# Antibody Fv substitutions against a Streptomyces barstar domain-containing protein

The target is a barstar (barnase inhibitor) domain-containing protein from Streptomyces, possibly a single domain of it.

Target sequence: MTDIVIDLDGVTDKAGLMDRFAEGLRLPDWFGRNWDALTDVLRDQEERRIVVRDWRPYAKARPDEWEIALEIFEEARVPVLLAL

Starting Fv, with the heavy chain (HC) and light chain (LC) each numbered sequentially: VH: EVQLVQSGAEVKKPGSSVKVSCKASGGTFSKSSISWVRQAPGQGLEWMGVIVPFWDLKNYAQKFQGRVTITADESTSTAYMELSSLRSEDTAVYYCARILGFFPSGSSEIYWGQGTLVTVSS VL: NFMLTQPHSVSESPGKTVTISCTRSSGSIEDDFVQWYQQRPGSAPTTVIYDDDKRASGVPDRFSGSIDSSSNSASLTISGLKTEDEADYYCQSIDVFNLAFVFGGGTKLTVL

The structures and binding effects described here are all computed predictions, not measurements.

## Step 1: HC P104E

Predicted affinity falls with HC P104E. In the starting design, this CDR-H3 proline rests against target L81 and L82, two hydrophobic strand residues. The glutamate variant cannot be placed reliably on the target, so its contacts are unknown, but a charge beside two leucines would probably shed water without finding a partner. The starting design remains the current lead.

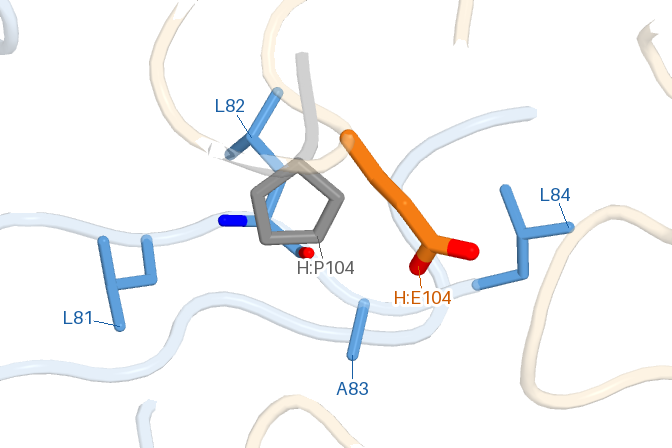
HC P104E beside target L81, L82, A83 and L84, with the old side chain in gray, the new one in orange and target residues in blue. The close-ups each come from a single predicted structure, whose polar contacts are dashed; a bond that most other predictions lack is treated as absent in the text.

## Step 2: HC W55L

HC W55L is expected to reduce affinity and is not kept. The CDR-H2 tryptophan hydrogen-bonds to the backbone of target V78 and lies against target P79. No dependable binding mode emerges for the variant. Leucine is hydrophobic too, but it has neither the indole NH nor a broad ring to lay against a proline, and either loss could matter.

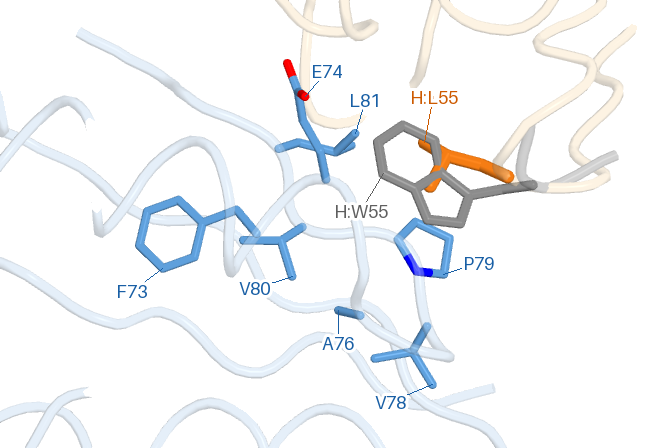
HC W55L, overlaid on the earlier design's pose, near target A76, V78, P79 and V80.

## Step 3: LC V96Y

The LC V96Y variant is expected to be a weaker binder. The CDR-L3 valine contacts target L81, whereas with tyrosine the geometry of the complex is uncertain. A long aromatic side chain may not fit where a compact, branched one meets the strand. Valine stays.

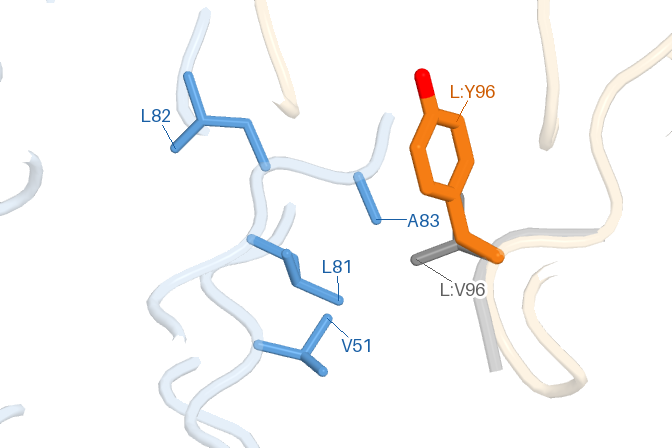
LC V96Y, superposed on the earlier design's pose, with target V51, L81, L82 and A83.

## Step 4: LC F97I

LC F97I leaves predicted affinity about the same. The CDR-L3 phenylalanine touches target V5 and V51, and its backbone hydrogen-bonds to target R49. Isoleucine keeps that bond and the V51 contact, giving up only V5. This suggests that the aromatic ring is dispensable when another hydrophobic side chain covers V51. The current lead keeps phenylalanine.

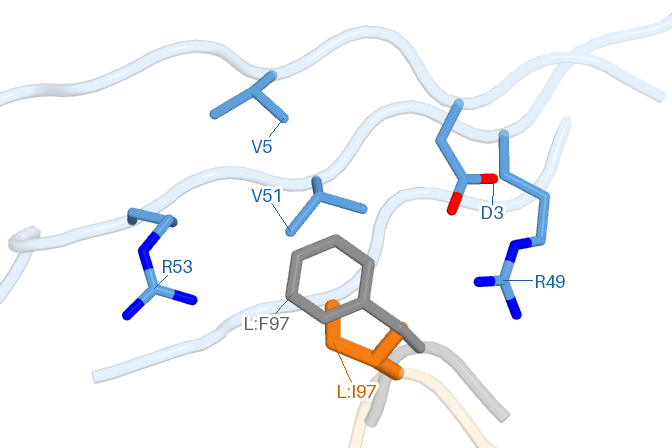
LC F97I among target V5, R49, V51 and R53.

## Step 5: HC P104F

With HC P104F, predicted affinity rises. Where proline sat against target L81 and L82, phenylalanine only brushes L82, so the local contacts do not explain the gain. Elsewhere, HC K31 in CDR-H1 picks up a salt bridge to target E75.

Removing proline may let CDR-H3 settle differently. Glutamate removed it too and fared worse, however, so the hydrophobic character of the replacement probably counts as well. This variant becomes the current lead.

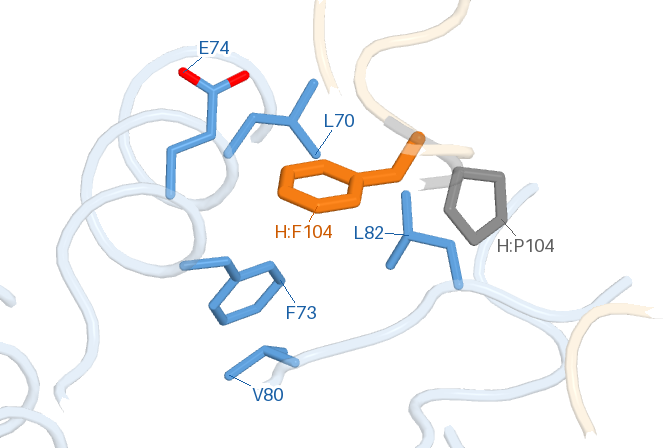
HC P104F, with the old binder overlaid on the new pose, near target L70, F73, E74, V80 and L82.

## Step 6: HC F103D

HC F103D is expected to give a weaker binder. The CDR-H3 phenylalanine makes only glancing contact with target L82, and aspartate sits more closely against it. The variant also adds a salt bridge from HC K31 to target E74, a backbone hydrogen bond between HC F102 and target L82, and packing of HC F104 against target L81.

These gains do not account for the result. One plausible reading is that pressing a carboxylate against a leucine costs more than the added contacts return. The substitution is dropped.

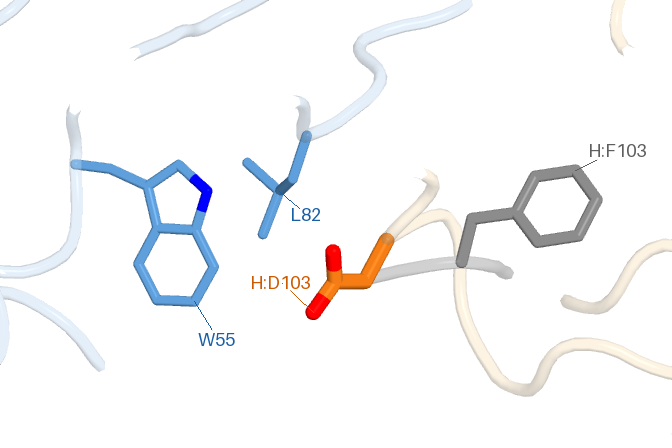
HC F103D with target W55 and L82.

## Step 7: HC L57V

Predicted affinity falls sharply with HC L57V. This CDR-H2 leucine contacts target P79, as HC W55 does, and the valine variant has no trustworthy docked arrangement. Valine is one carbon shorter and branches closer to the backbone, so it may fail to reach the proline or may disturb the loop. Leucine is retained.

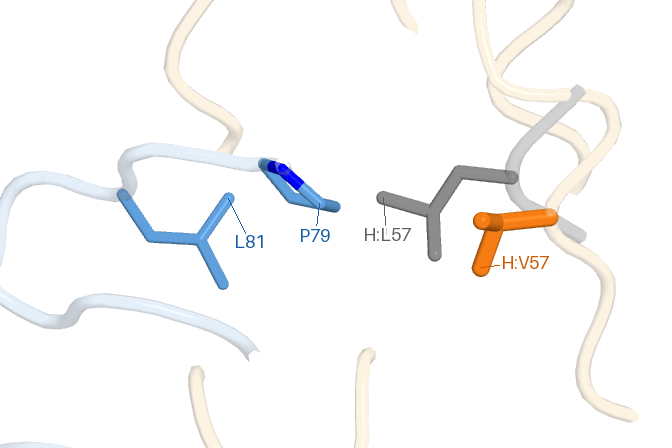
HC L57V next to target P79 and L81.

## Step 8: HC F104P + HC S105G

HC F104P + HC S105G is expected to reduce affinity greatly, and the current lead stands. Both CDR-H3 residues lightly touch target L82 beforehand, and their replacements cannot be positioned with confidence. The pair undoes the favorable substitution of step 5 and puts a flexible glycine beside a rigid proline, which could alter the loop's shape. The glycine's own share of the loss is not isolated.

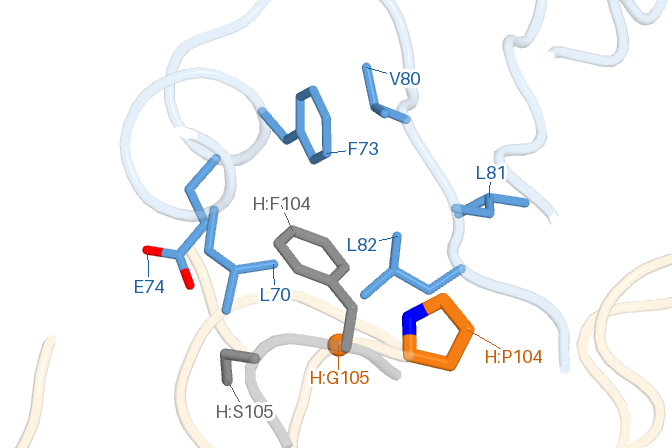
HC F104P + HC S105G, laid over the earlier design's pose, with target L70, F73, L81 and L82.

## Step 9: HC W55M

The HC W55M variant is expected to be a much weaker binder. In the current lead, the tryptophan hydrogen-bonds to the backbone of target A76 and V78 and nestles against V78 and P79. The model gives no reliable placement with methionine.

Like leucine in step 2, methionine offers nonpolar surface without a ring or a side-chain hydrogen-bond donor. Together, the two results suggest that hydrophobicity alone does not satisfy this target loop. Tryptophan stays.

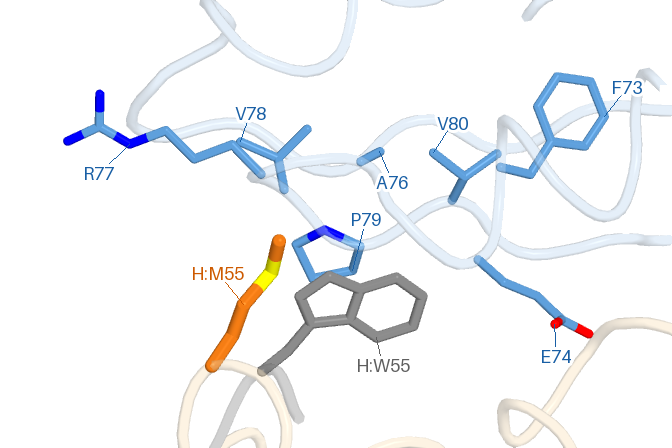
HC W55M, overlaid on the earlier design's pose, beside target A76, R77, V78 and P79.

## Step 10: HC F54L + HC F102V

HC F54L + HC F102V is expected to enhance affinity. In CDR-H2, HC F54 lay against target E75, while leucine just grazes E74. In CDR-H3, HC F102 skimmed target L81, while valine makes light contact with E74, V80 and L81. The HC K31 salt bridge moves from target E75 to E74, and HC F103 gains a backbone-to-backbone hydrogen bond with target L82.

Neither new side chain packs closely, so the benefit may be indirect: removing two bulky rings could let CDR-H3 seat against the target strand. Neither substitution can be credited alone, and both are carried forward.

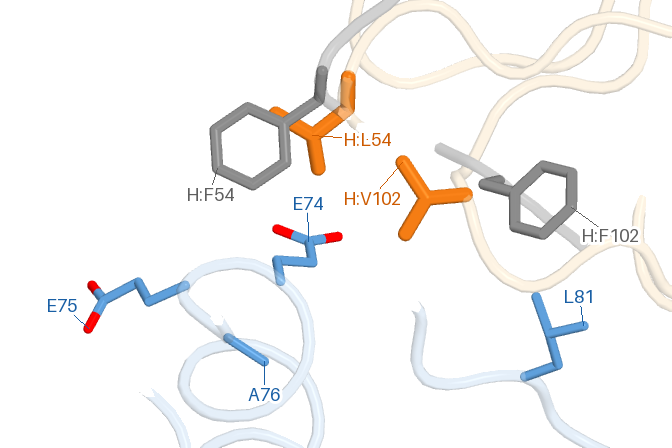
HC F54L + HC F102V with target E74, E75, A76 and L81.

## Step 11: HC F103Y + LC L99N

With HC F103Y + LC L99N, predicted affinity falls steeply. In the current lead, HC F103 lies against target helix residues L70, F73 and E74 and strand residue L82. Tyrosine keeps those contacts and adds target V80, but hydrogen-bonds to the V80 backbone in place of the pairing with L82. LC L99 in CDR-L3 lightly touched target R49 and L81, whereas asparagine makes no consistent contact.

The Fv also shifts on the target, and HC W55 loses both hydrogen bonds and its packing against target V78. Accommodating the new hydroxyl might drive that shift, although the polar LC substitution could contribute. Neither is kept.

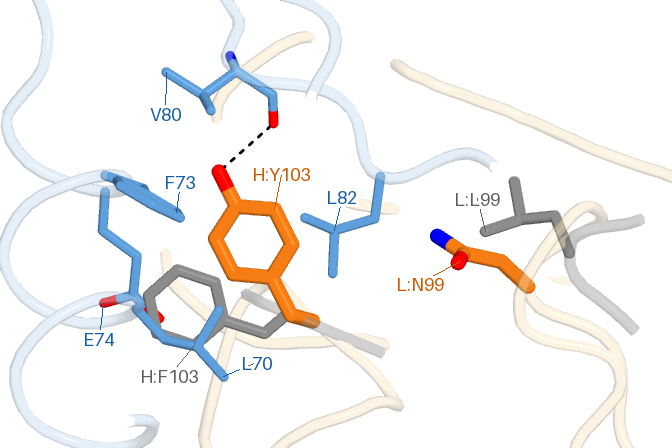
HC F103Y + LC L99N, with the old binder superposed on the new pose, near target L70, F73, E74, V80 and L82.

## Step 12: HC K31G + LC D32E

A weaker binder is expected from HC K31G + LC D32E. Glycine gives up the lysine's salt bridge to target E74 and has no lasting contact of its own. In CDR-L1, aspartate grazed target L84, and the longer glutamate brushes L82, A83 and L84. Nearby, LC D31 gains a backbone hydrogen bond with target L84, and LC F33 meets target W55.

The lost charge pair may outweigh these additions, though the two substitutions are not tested separately. The current lead is unchanged.

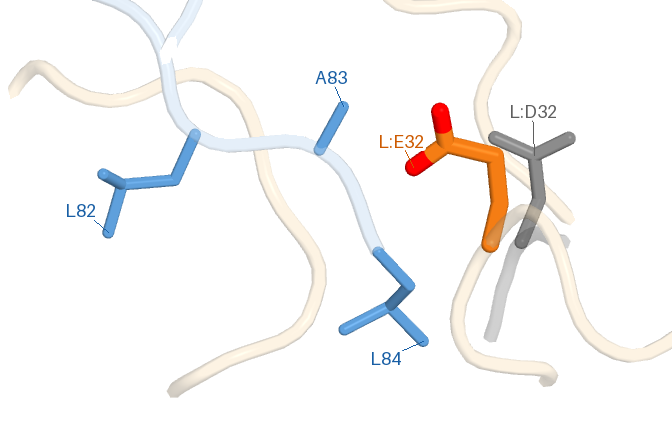
LC D32E alongside target L82, A83 and L84.

## Step 13: HC S33T + LC F33V

Predicted affinity rises with HC S33T + LC F33V. Neither serine nor threonine at HC position 33, in CDR-H1, holds a contact with the target. At LC position 33, in CDR-L1, valine rests against target L84 as phenylalanine did, and LC V96 gains contact with target L82.

A smaller side chain may let the light chain approach the strand more closely, but an indirect effect of the threonine is also possible. Both substitutions enter the current lead.

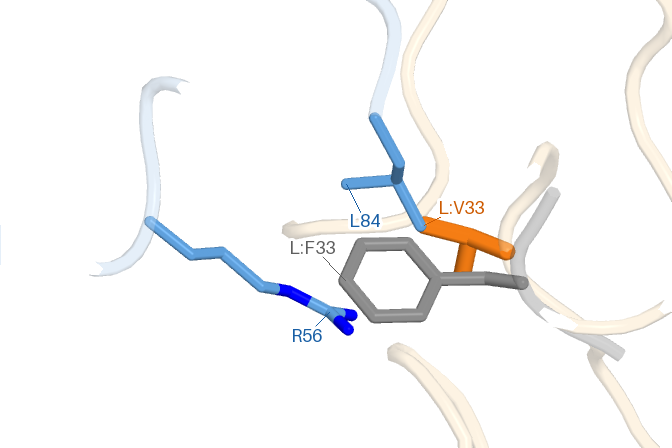
LC F33V with target R56 and L84.

## Step 14: HC F103I + LC F97I

HC F103I + LC F97I is expected to reduce affinity. HC I103 still contacts target L70, F73 and L82 and adds L81, but loses E74 and the backbone bond with L82. LC I97 behaves as before, keeping target R49 and V51 while losing V5. HC W55 also loses its hydrogen bond to target V78. New packing of HC V102 with target E74, HC S107 with target W55 and LC L99 with target L81 does not compensate.

Because LC F97I was roughly neutral in step 4, HC F103I is the likelier cause, although that comparison used an earlier design. The pair is set aside.

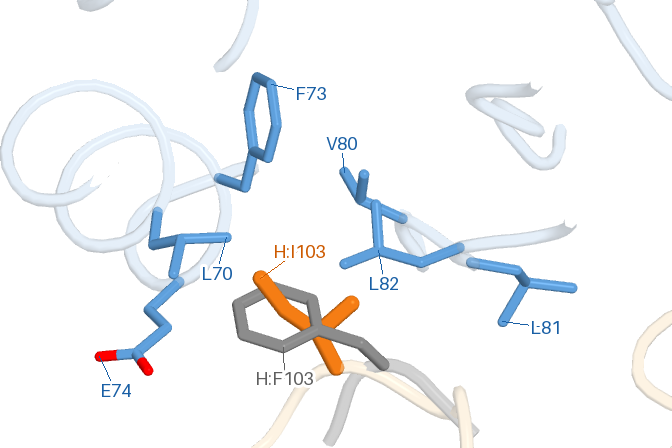
HC F103I among target L70, F73, E74, L81 and L82.

## Step 15: HC S105R + LC D51Q

The HC S105R + LC D51Q variant is expected to be a far weaker binder. HC S105 sits snugly against target L82, which arginine only skims. LC D51 in CDR-L2 forms a salt bridge with target R56, while neutral glutamine finds no stable partner. HC F103 loses target L70 and its backbone bond with L82, and LC F97 loses target V5, although HC L57 and HC F103 both gain contact with target L81.

Crowding by arginine and loss of the charge pair are both plausible causes. Neither substitution is carried forward.

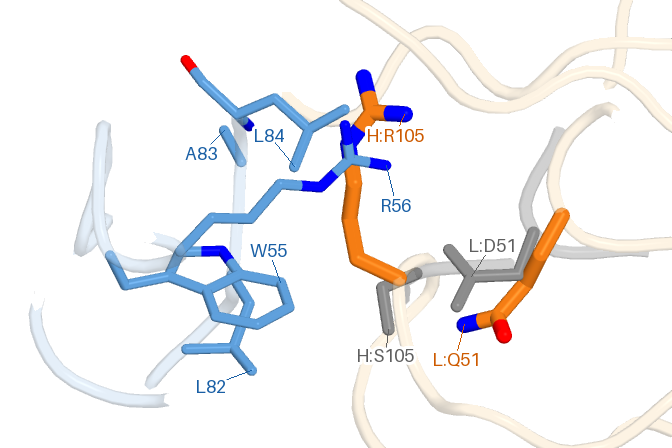
HC S105R + LC D51Q near target W55, R56, L82 and L84.

## Step 16: LC D32M

LC D32M is expected to enhance affinity, and it joins the current lead. Aspartate and methionine both make only marginal contact with target L84. The differences appear in CDR-L3, where LC F97 trades target V5 for A83 and LC L99 settles against target R49. An uncharged side chain may be easier to accommodate beside a leucine, but the direct contacts alone do not explain the gain.

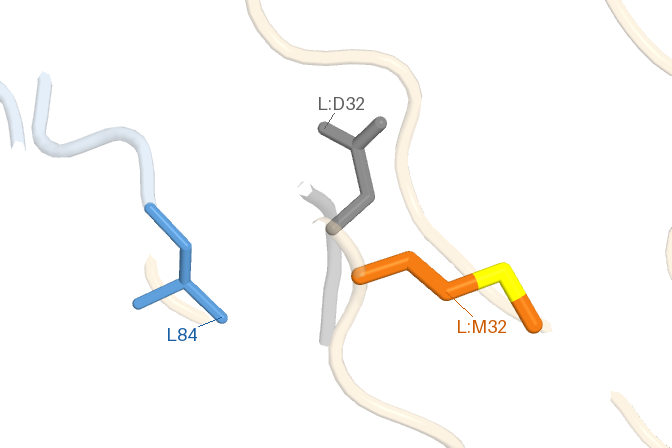
LC D32M beside target L84.

## Final design: HC S33T + HC F54L + HC F102V + HC P104F + LC D32M + LC F33V

The design from step 16 ranks best overall. It is expected to be a much stronger binder than the starting Fv, and its interface is modelled with confidence.

Final sequence: VH: EVQLVQSGAEVKKPGSSVKVSCKASGGTFSKSTISWVRQAPGQGLEWMGVIVPLWDLKNYAQKFQGRVTITADESTSTAYMELSSLRSEDTAVYYCARILGVFFSGSSEIYWGQGTLVTVSS VL: NFMLTQPHSVSESPGKTVTISCTRSSGSIEDMVVQWYQQRPGSAPTTVIYDDDKRASGVPDRFSGSIDSSSNSASLTISGLKTEDEADYYCQSIDVFNLAFVFGGGTKLTVL

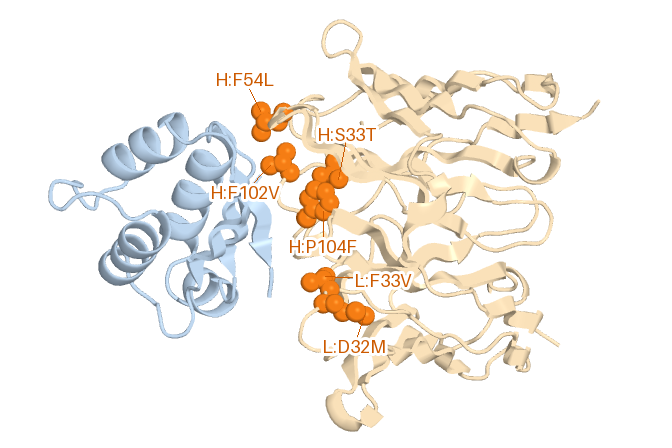
The whole final complex, with the target in pale blue, the binder in pale orange and side chains that differ from the start as orange spheres.

## What the predictions favor against this target

The predictions favor a largely hydrophobic interface along target P79 to L84, anchored by hydrogen bonds to the target backbone. In CDR-H2, tryptophan at HC 55 bonds to target A76 and V78 while covering V78 to V80, and leucine at HC 57 reaches target P79. In CDR-H3, phenylalanine at HC 103 spans the target helix at L70, F73 and E74 and pairs with the backbone of L82. Phenylalanine at HC 104 and a small serine at HC 105 cover target L81 and L82.

On the light chain, compact valines at LC 33 and LC 96 suit target L81 to L84, and methionine is preferred to aspartate at LC 32. LC 97 appears to accept phenylalanine or isoleucine against target V51, with its backbone bonded to target R49, which LC L99 also contacts. Two salt bridges, HC K31 to target E74 and LC D51 to target R56, look worth keeping, though each was removed only alongside another substitution. Smaller aliphatic residues are favored as a pair at HC 54 and HC 102.

The predictions argue against acidic residues at HC 103 or HC 104, leucine or methionine at HC 55, a shortened side chain at HC 57 and a bulky tyrosine at LC 96. Paired substitutions also cast doubt on tyrosine or isoleucine at HC 103, glycine or arginine at HC 105 and asparagine at LC 99. Wherever HC W55 or HC F103 loses a hydrogen bond to the target backbone, predicted affinity falls despite new contacts elsewhere.